User: The target is the RNA polymerase sigma-70 region 4 domain-containing protein from Actinomycetota.

Target sequence: MAEDAFLEALTVLETVLADNADRAKLIKRRIARLRASRAKGMLYTESVISEDGPLIVQLVTDSATELDTCGAEVRRTEAQALHDEGLTMAQIAERFGVTRQRVSTLLRQARA

Starting minibinder: NSSEIASLRRNLGILRQLIRNLKERIRFAESSPKANSPRGKRRIRRLKGRLPHAIRLFIYIAERLRAAEAAQ

Here is the predicted structure of the unmutated complex.
Amino acid sequence: MAEDAFLEALTVLETVLADNADRAKLIKRRIARLRASRAKGMLYTESVISEDGPLIVQLVTDSATELDTCGAEVRRTEAQALHDEGLTMAQIAERFGVTRQRVSTLLRQARA
Amino acid sequence: NSSEIASLRRNLGILRQLIRNLKERIRFAESSPKANSPRGKRRIRRLKGRLPHAIRLFIYIAERLRAAEAAQ
């Protein structure tokens, strides 16, 4: 039997979380290097040029984007799973902290 | 069905972006002046070690998409 969409979205979420954890370590090392360079009087422009790799802001953006896109799929599939099991749109909306209209949109997106 | 196909396509897109980002981190780690240091080598091995799982999950979902599309 095929894995249901909610469980599959959660499997993908686990993969995204592991990726973000690794990237978080890289970001922390970049921050530490930036602090040390600044304490020695290095200009931020020199620090940016000397780094071999993406800027801190790009790393943060990549983590946020991966989590945001994966989280949207989790919300869509969770809403659909709860609705299939008998929760009304109003009950789902209360649990999600959103409007009923937003839940209707999630269910449409899950079907599309 | 169409909702299953849509969900599979969205998950493939998510994993494709993750794999692209991971490969980029690997490329930067390999091009670092410290790539051959003990810490650099450990980082590269750890990053490369995460890639097979992501690729296997991508392939699994892609195969399911292909089967679901063929069943329509």

Binding is judged here from modelled interfaces, so structures and outcomes alike are computed, not measured.

Which binds more tightly, the starting binder or its L15->K variant?

Model: The starting binder, by a large predicted margin. Its L15, on helix 1, rests against target V12, whereas the variant has no reliable pose. A charged lysine probably suits that nonpolar contact poorly.

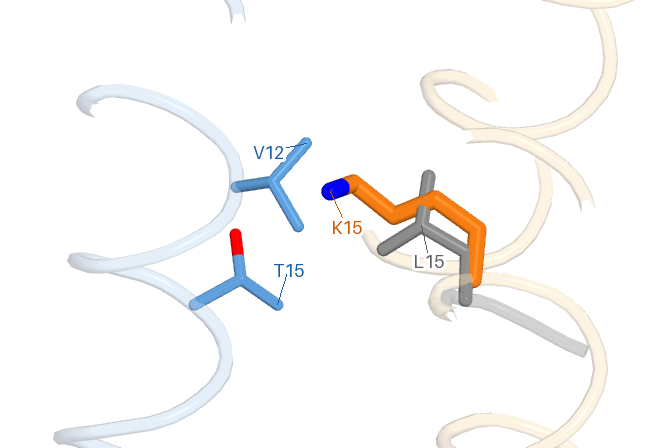
L15->K near target V12 and T15, overlaid on the earlier pose, with the old side chain gray, the new one orange and target residues blue. Dashes in these pictures mark polar contacts in a single prediction; the description keeps to bonds found in a majority of the models.

User: How does A6->L + S7->T affect the bound state?

Model: It is predicted to be greatly destabilised. On helix 1, binder A6 grazes target A112 and binder S7 hydrogen-bonds to target E73. The variant cannot be placed confidently. Added bulk may be responsible, but neither replacement is isolated.

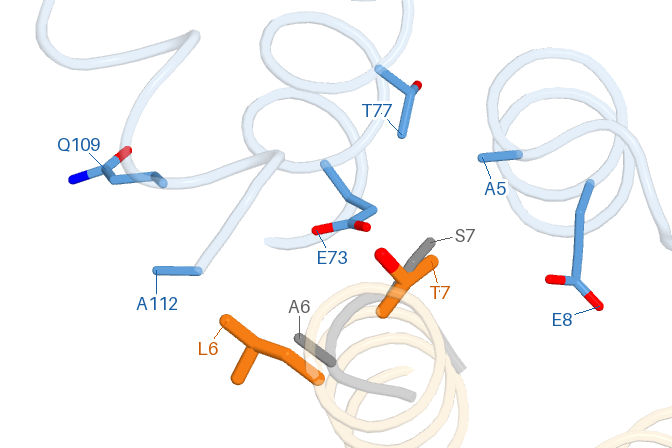
A6->L + S7->T, with target residues including E73, T77 and A112.

User: Will L15->V + R25->A let the binder engage more strongly?

Model: No, modelled engagement is far weaker, with no dependable pose. Valine shortens the side chain meeting target V12, and alanine cannot keep the salt bridge from binder R25 to target D19. Either change could matter.

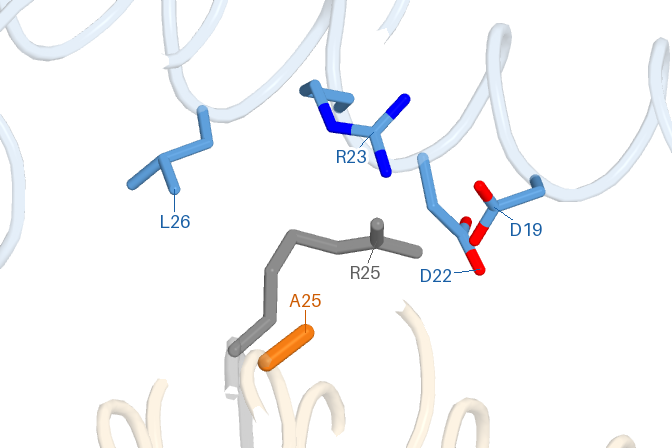
R25->A beside target D19, D22, R23 and L26.

User: Would you expect L15->F to help?

Model: No, it is expected to hinder engagement severely, and the pose becomes uncertain. Phenylalanine is hydrophobic like leucine, so the site beside target V12 seems to demand a particular size and shape too.

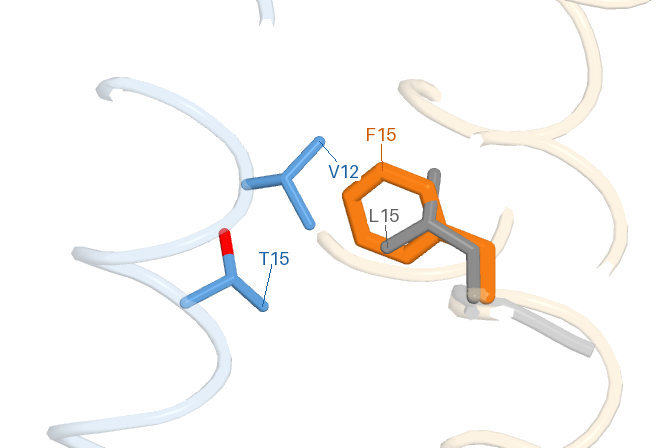
L15->F beside target V12 and T15.

User: Which binds more tightly, S3->E + R64->K or the best design so far?

Model: Neither; the predictions look equivalent, so the starting design stays. Binder position 3 still touches target R111, and lysine at 64, on helix 2, preserves the positive charge and salt bridge to target E8.

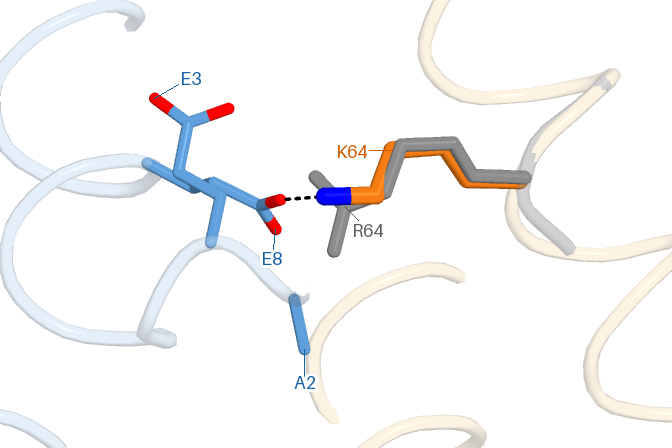
R64->K near target A2, E3 and E8.

User: What does R10->L + R64->V do to the bound state?

Model: It sharply destabilises the modelled complex, leaving no trustworthy pose. Binder R10 lies against target E73 and R76, forming a salt bridge with the former, while binder R64 pairs with target E8. Nonpolar replacements can make neither bridge, though their separate costs are unknown.

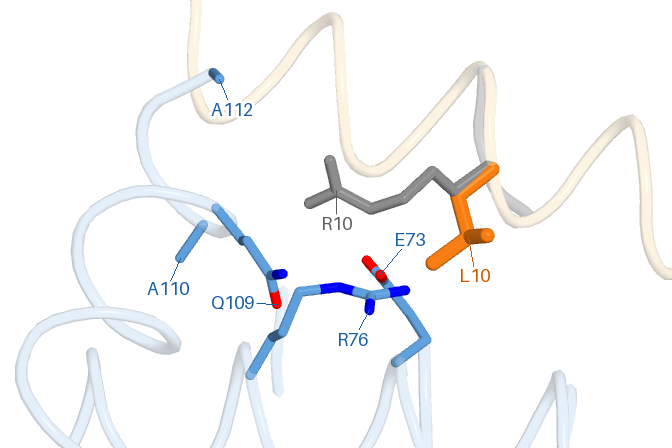
R10->L overlaid on the earlier pose, near target E73, R76 and Q109.

User: Will L8->R strengthen engagement?

Model: Yes, predicted binding is stronger, making this the best design so far. Leucine on helix 1 only brushes target E8, whereas arginine forms a salt bridge with it, plausibly a better match for this acidic patch. Binder R50 also switches its bridge from target D22 to D19.

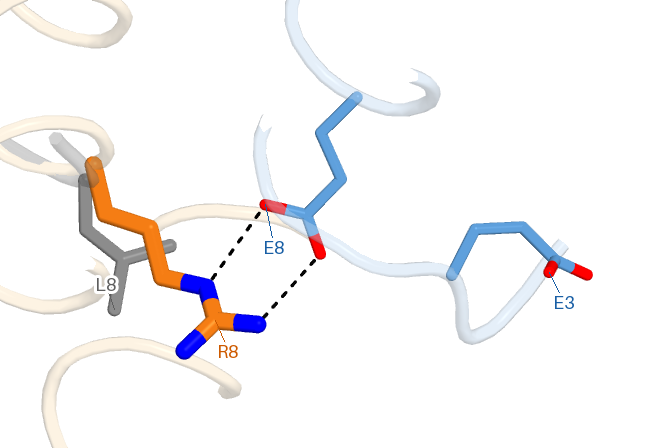
L8->R beside target E3 and E8.

User: With L8->R carried forward, should S3->E help?

Model: No, predicted engagement seems unaffected, so serine stays. In this design it hydrogen-bonds to the backbone of target A110 and touches R111. Glutamate contacts target Q80 and A110 but approaches the similarly charged D84, so gains and losses may cancel.

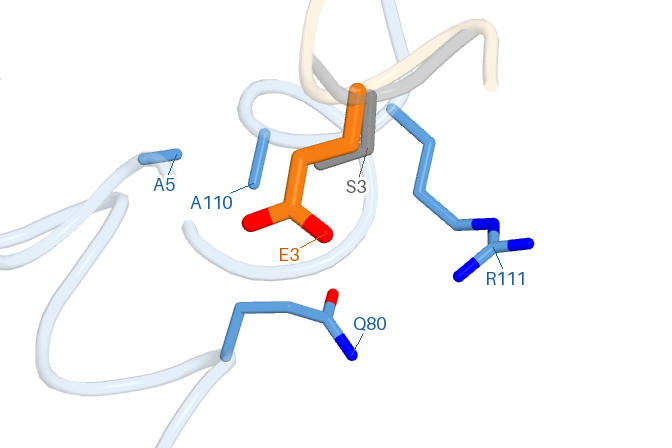
S3->E among target A5, Q80, A110 and R111.

User: Compare R8->K + L18->E with the best design so far: which binds more tightly?

Model: The existing design, by a wide computed margin. Lysine keeps the bridge to target E8, although binder R64 loses its own. Binder L18 nestles among target T15, V16, D19 and E66, and glutamate there puts negative charge beside both acids. Repulsion is a likely cause, but the pair leaves that unproven.

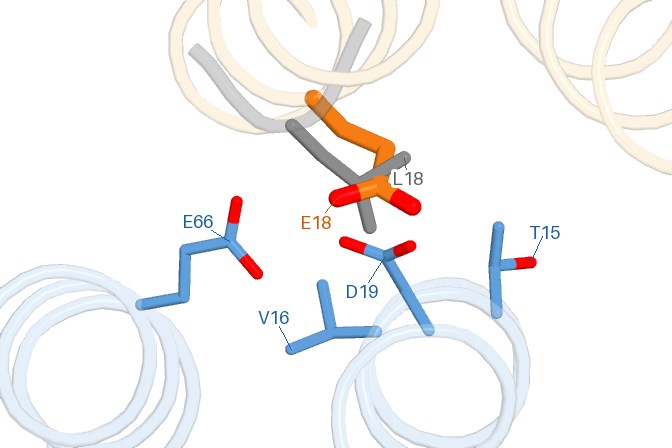
L18->E among target T15, V16, D19 and E66.

User: How would you characterise the impact of L15->F + Y60->F?

Model: The predicted bound state is strongly destabilised. Binder F15 reaches target T15 as well as V12, but binder L57 loses its contact with V12. Position 60, on helix 2, gives up faint contacts with target A2, E3 and E8. The earlier result for L15->F alone suggests that it could account for the drop.

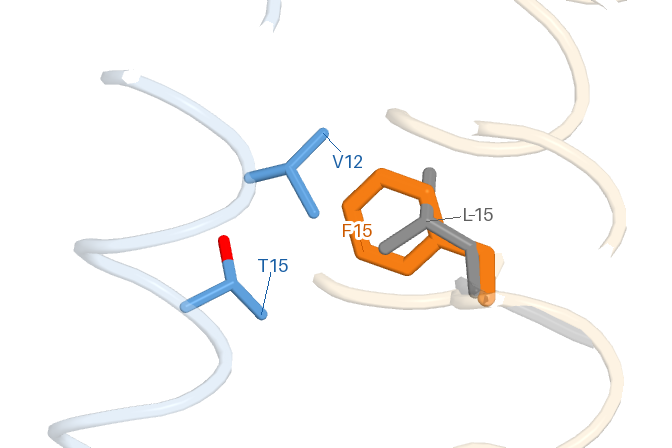
L15->F next to target V12 and T15.

User: Will L15->F + R46->Y give a stronger hold?

Model: No, a far weaker one is predicted, without a settled pose. Tyrosine cannot keep the salt bridge from binder R46 to target D22, but its effect is obscured by the already unfavourable phenylalanine beside target V12.

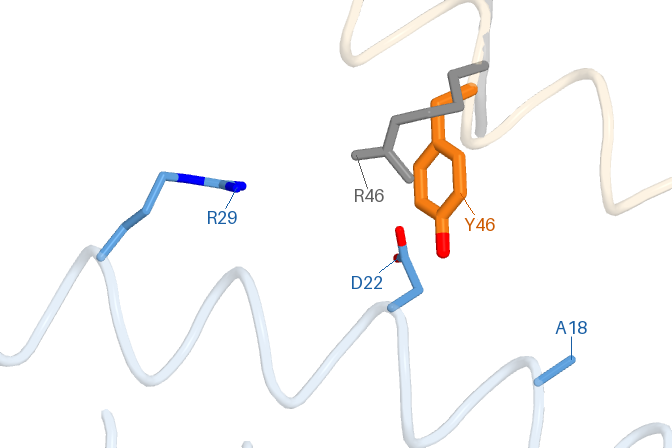
R46->Y overlaid on the earlier pose, near target A18, D22 and R29.

User: Would you expect E4->M + Q17->M to help?

Model: Yes, it is predicted to help, and both replacements join the best design so far. On helix 1, binder E4 only skims target D4, and binder Q17 only skims target E66. The methionine at 4 lies against target E3, D4 and A5, and the one at 17 against target T65 and E66. Binder R8 gains a bridge to target E3, and binder R64 moves its bridge there from target E8. Fuller packing and less negative charge may both contribute, but neither replacement can be credited alone.

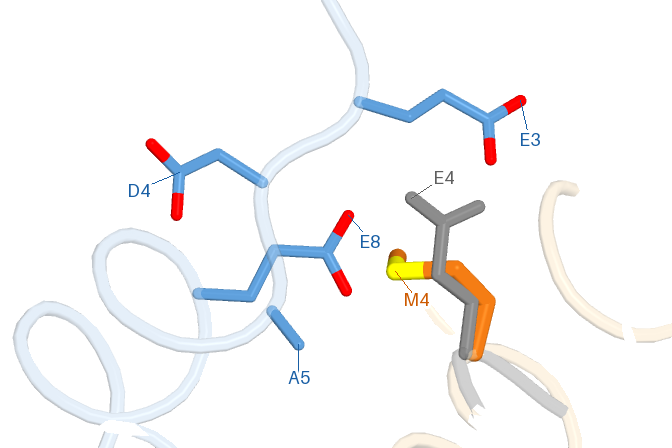
E4->M beside target E3, D4, A5 and E8.

User: Which binds more tightly, this new design or its R46->Q variant?

Model: Neither, as modelled, so arginine stays. Glutamine on helix 2 makes no lasting target contact, and binder S32 loses its hydrogen bond to target D52. Giving up the bridge to target D22 may be offset by relieving repulsion from target R29.

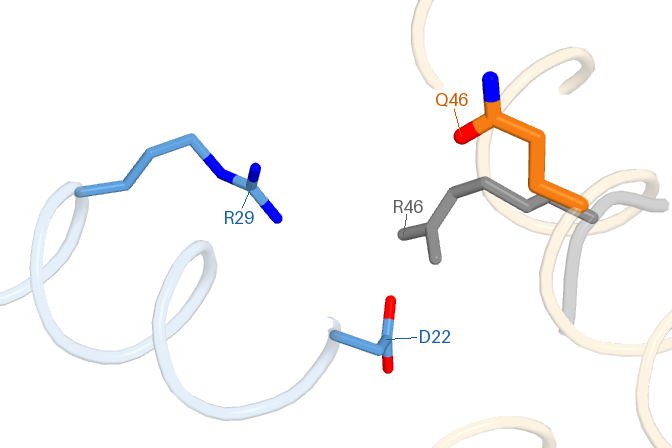
R46->Q near target D22 and R29.

User: How does L22->F affect the bound state?

Model: It is predicted to be destabilised. Binder L22, on helix 1, scarcely reaches target D19, and phenylalanine adds only a glancing contact with target D22. Binder I14 loses its contact with target V12, hinting at a packing shift, but the local contacts do not explain the result.

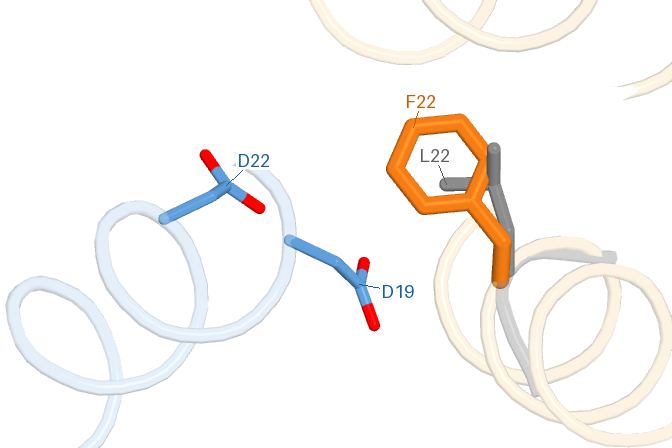
L22->F near target D19 and D22.

User: Will L18->Y let the binder engage more strongly?

Model: No, about as strongly in the prediction, so leucine stays. Tyrosine keeps contact with target V16 and D19 and hydrogen-bonds to the latter, perhaps compensating for lost packing against target T15 and E66.

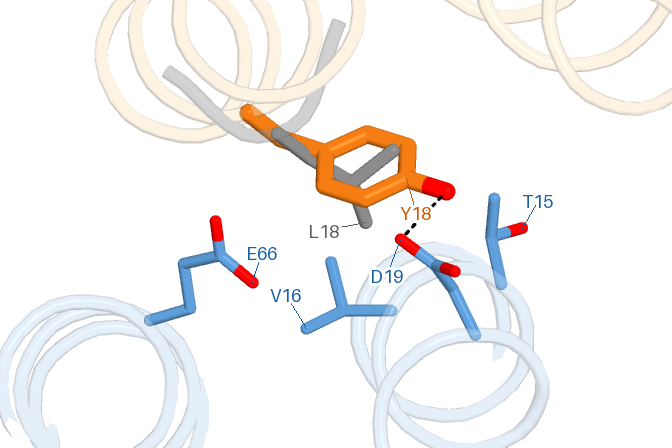
L18->Y among target T15, V16, D19 and E66.

User: Should N21->Y help engagement?

Model: No, it is expected to hinder it greatly. Binder N21, on helix 1, touches target D62 and hydrogen-bonds to E66. Tyrosine instead meets target D19, R23 and L59, hydrogen-bonding to R23. Binder M17 and L18 both lose contact with target E66, and M17 also with target T65, suggesting that the large ring disrupts neighbouring packing.

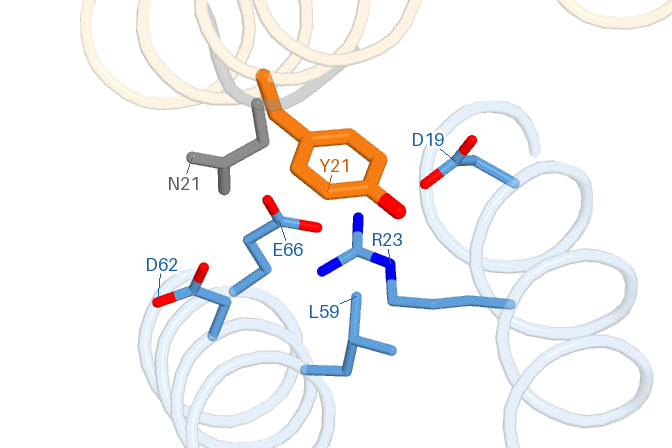
N21->Y among target D19, R23, L59, D62 and E66.

User: Which design is best overall?

Model: The one carrying E4->M + L8->R + Q17->M, which has a confidently modelled interface and is predicted to bind far better than the start.

Final sequence: NSSMIASRRRNLGILRMLIRNLKERIRFAESSPKANSPRGKRRIRRLKGRLPHAIRLFIYIAERLRAAEAAQ

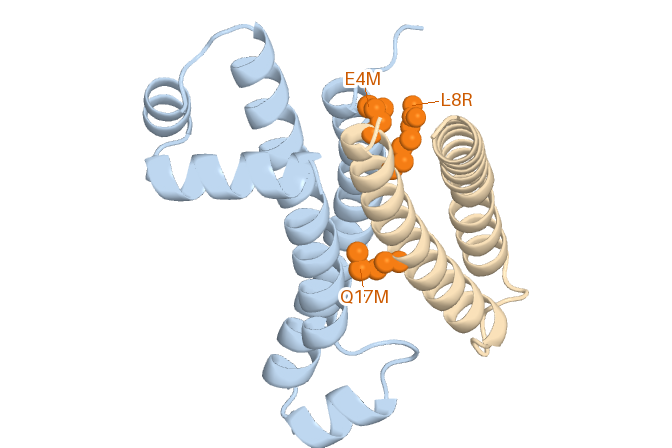
The final complex, with the target pale blue, the binder pale orange and the changed side chains as orange spheres.

User: What does this target want from a binder?

Model: The predictions favour a nonpolar centre, with binder I14, L15, L18 and L57 covering the surface around target V12 and V16. Position 15 is best left as leucine: lysine and phenylalanine each fare badly, as does a pair containing valine. Position 18 accepts leucine or tyrosine.

Around that centre, they favour partners for the target's acids: arginine at binder position 8 for target E3 and E8, and a compact hydrogen-bonding asparagine at 21 for target E66. Binder S7 and R10, both facing target E73, seem worth keeping, and methionines at 4 and 17 help together, though all that evidence comes from paired replacements. Binder positions 3 and 46 tolerate glutamate and glutamine respectively, and 64 appears to accept lysine.

The predictions argue against aromatic bulk at binder positions 15, 21 and 22 and, less certainly, against negative charge at 18 or removing the positive charges at 10 and 64.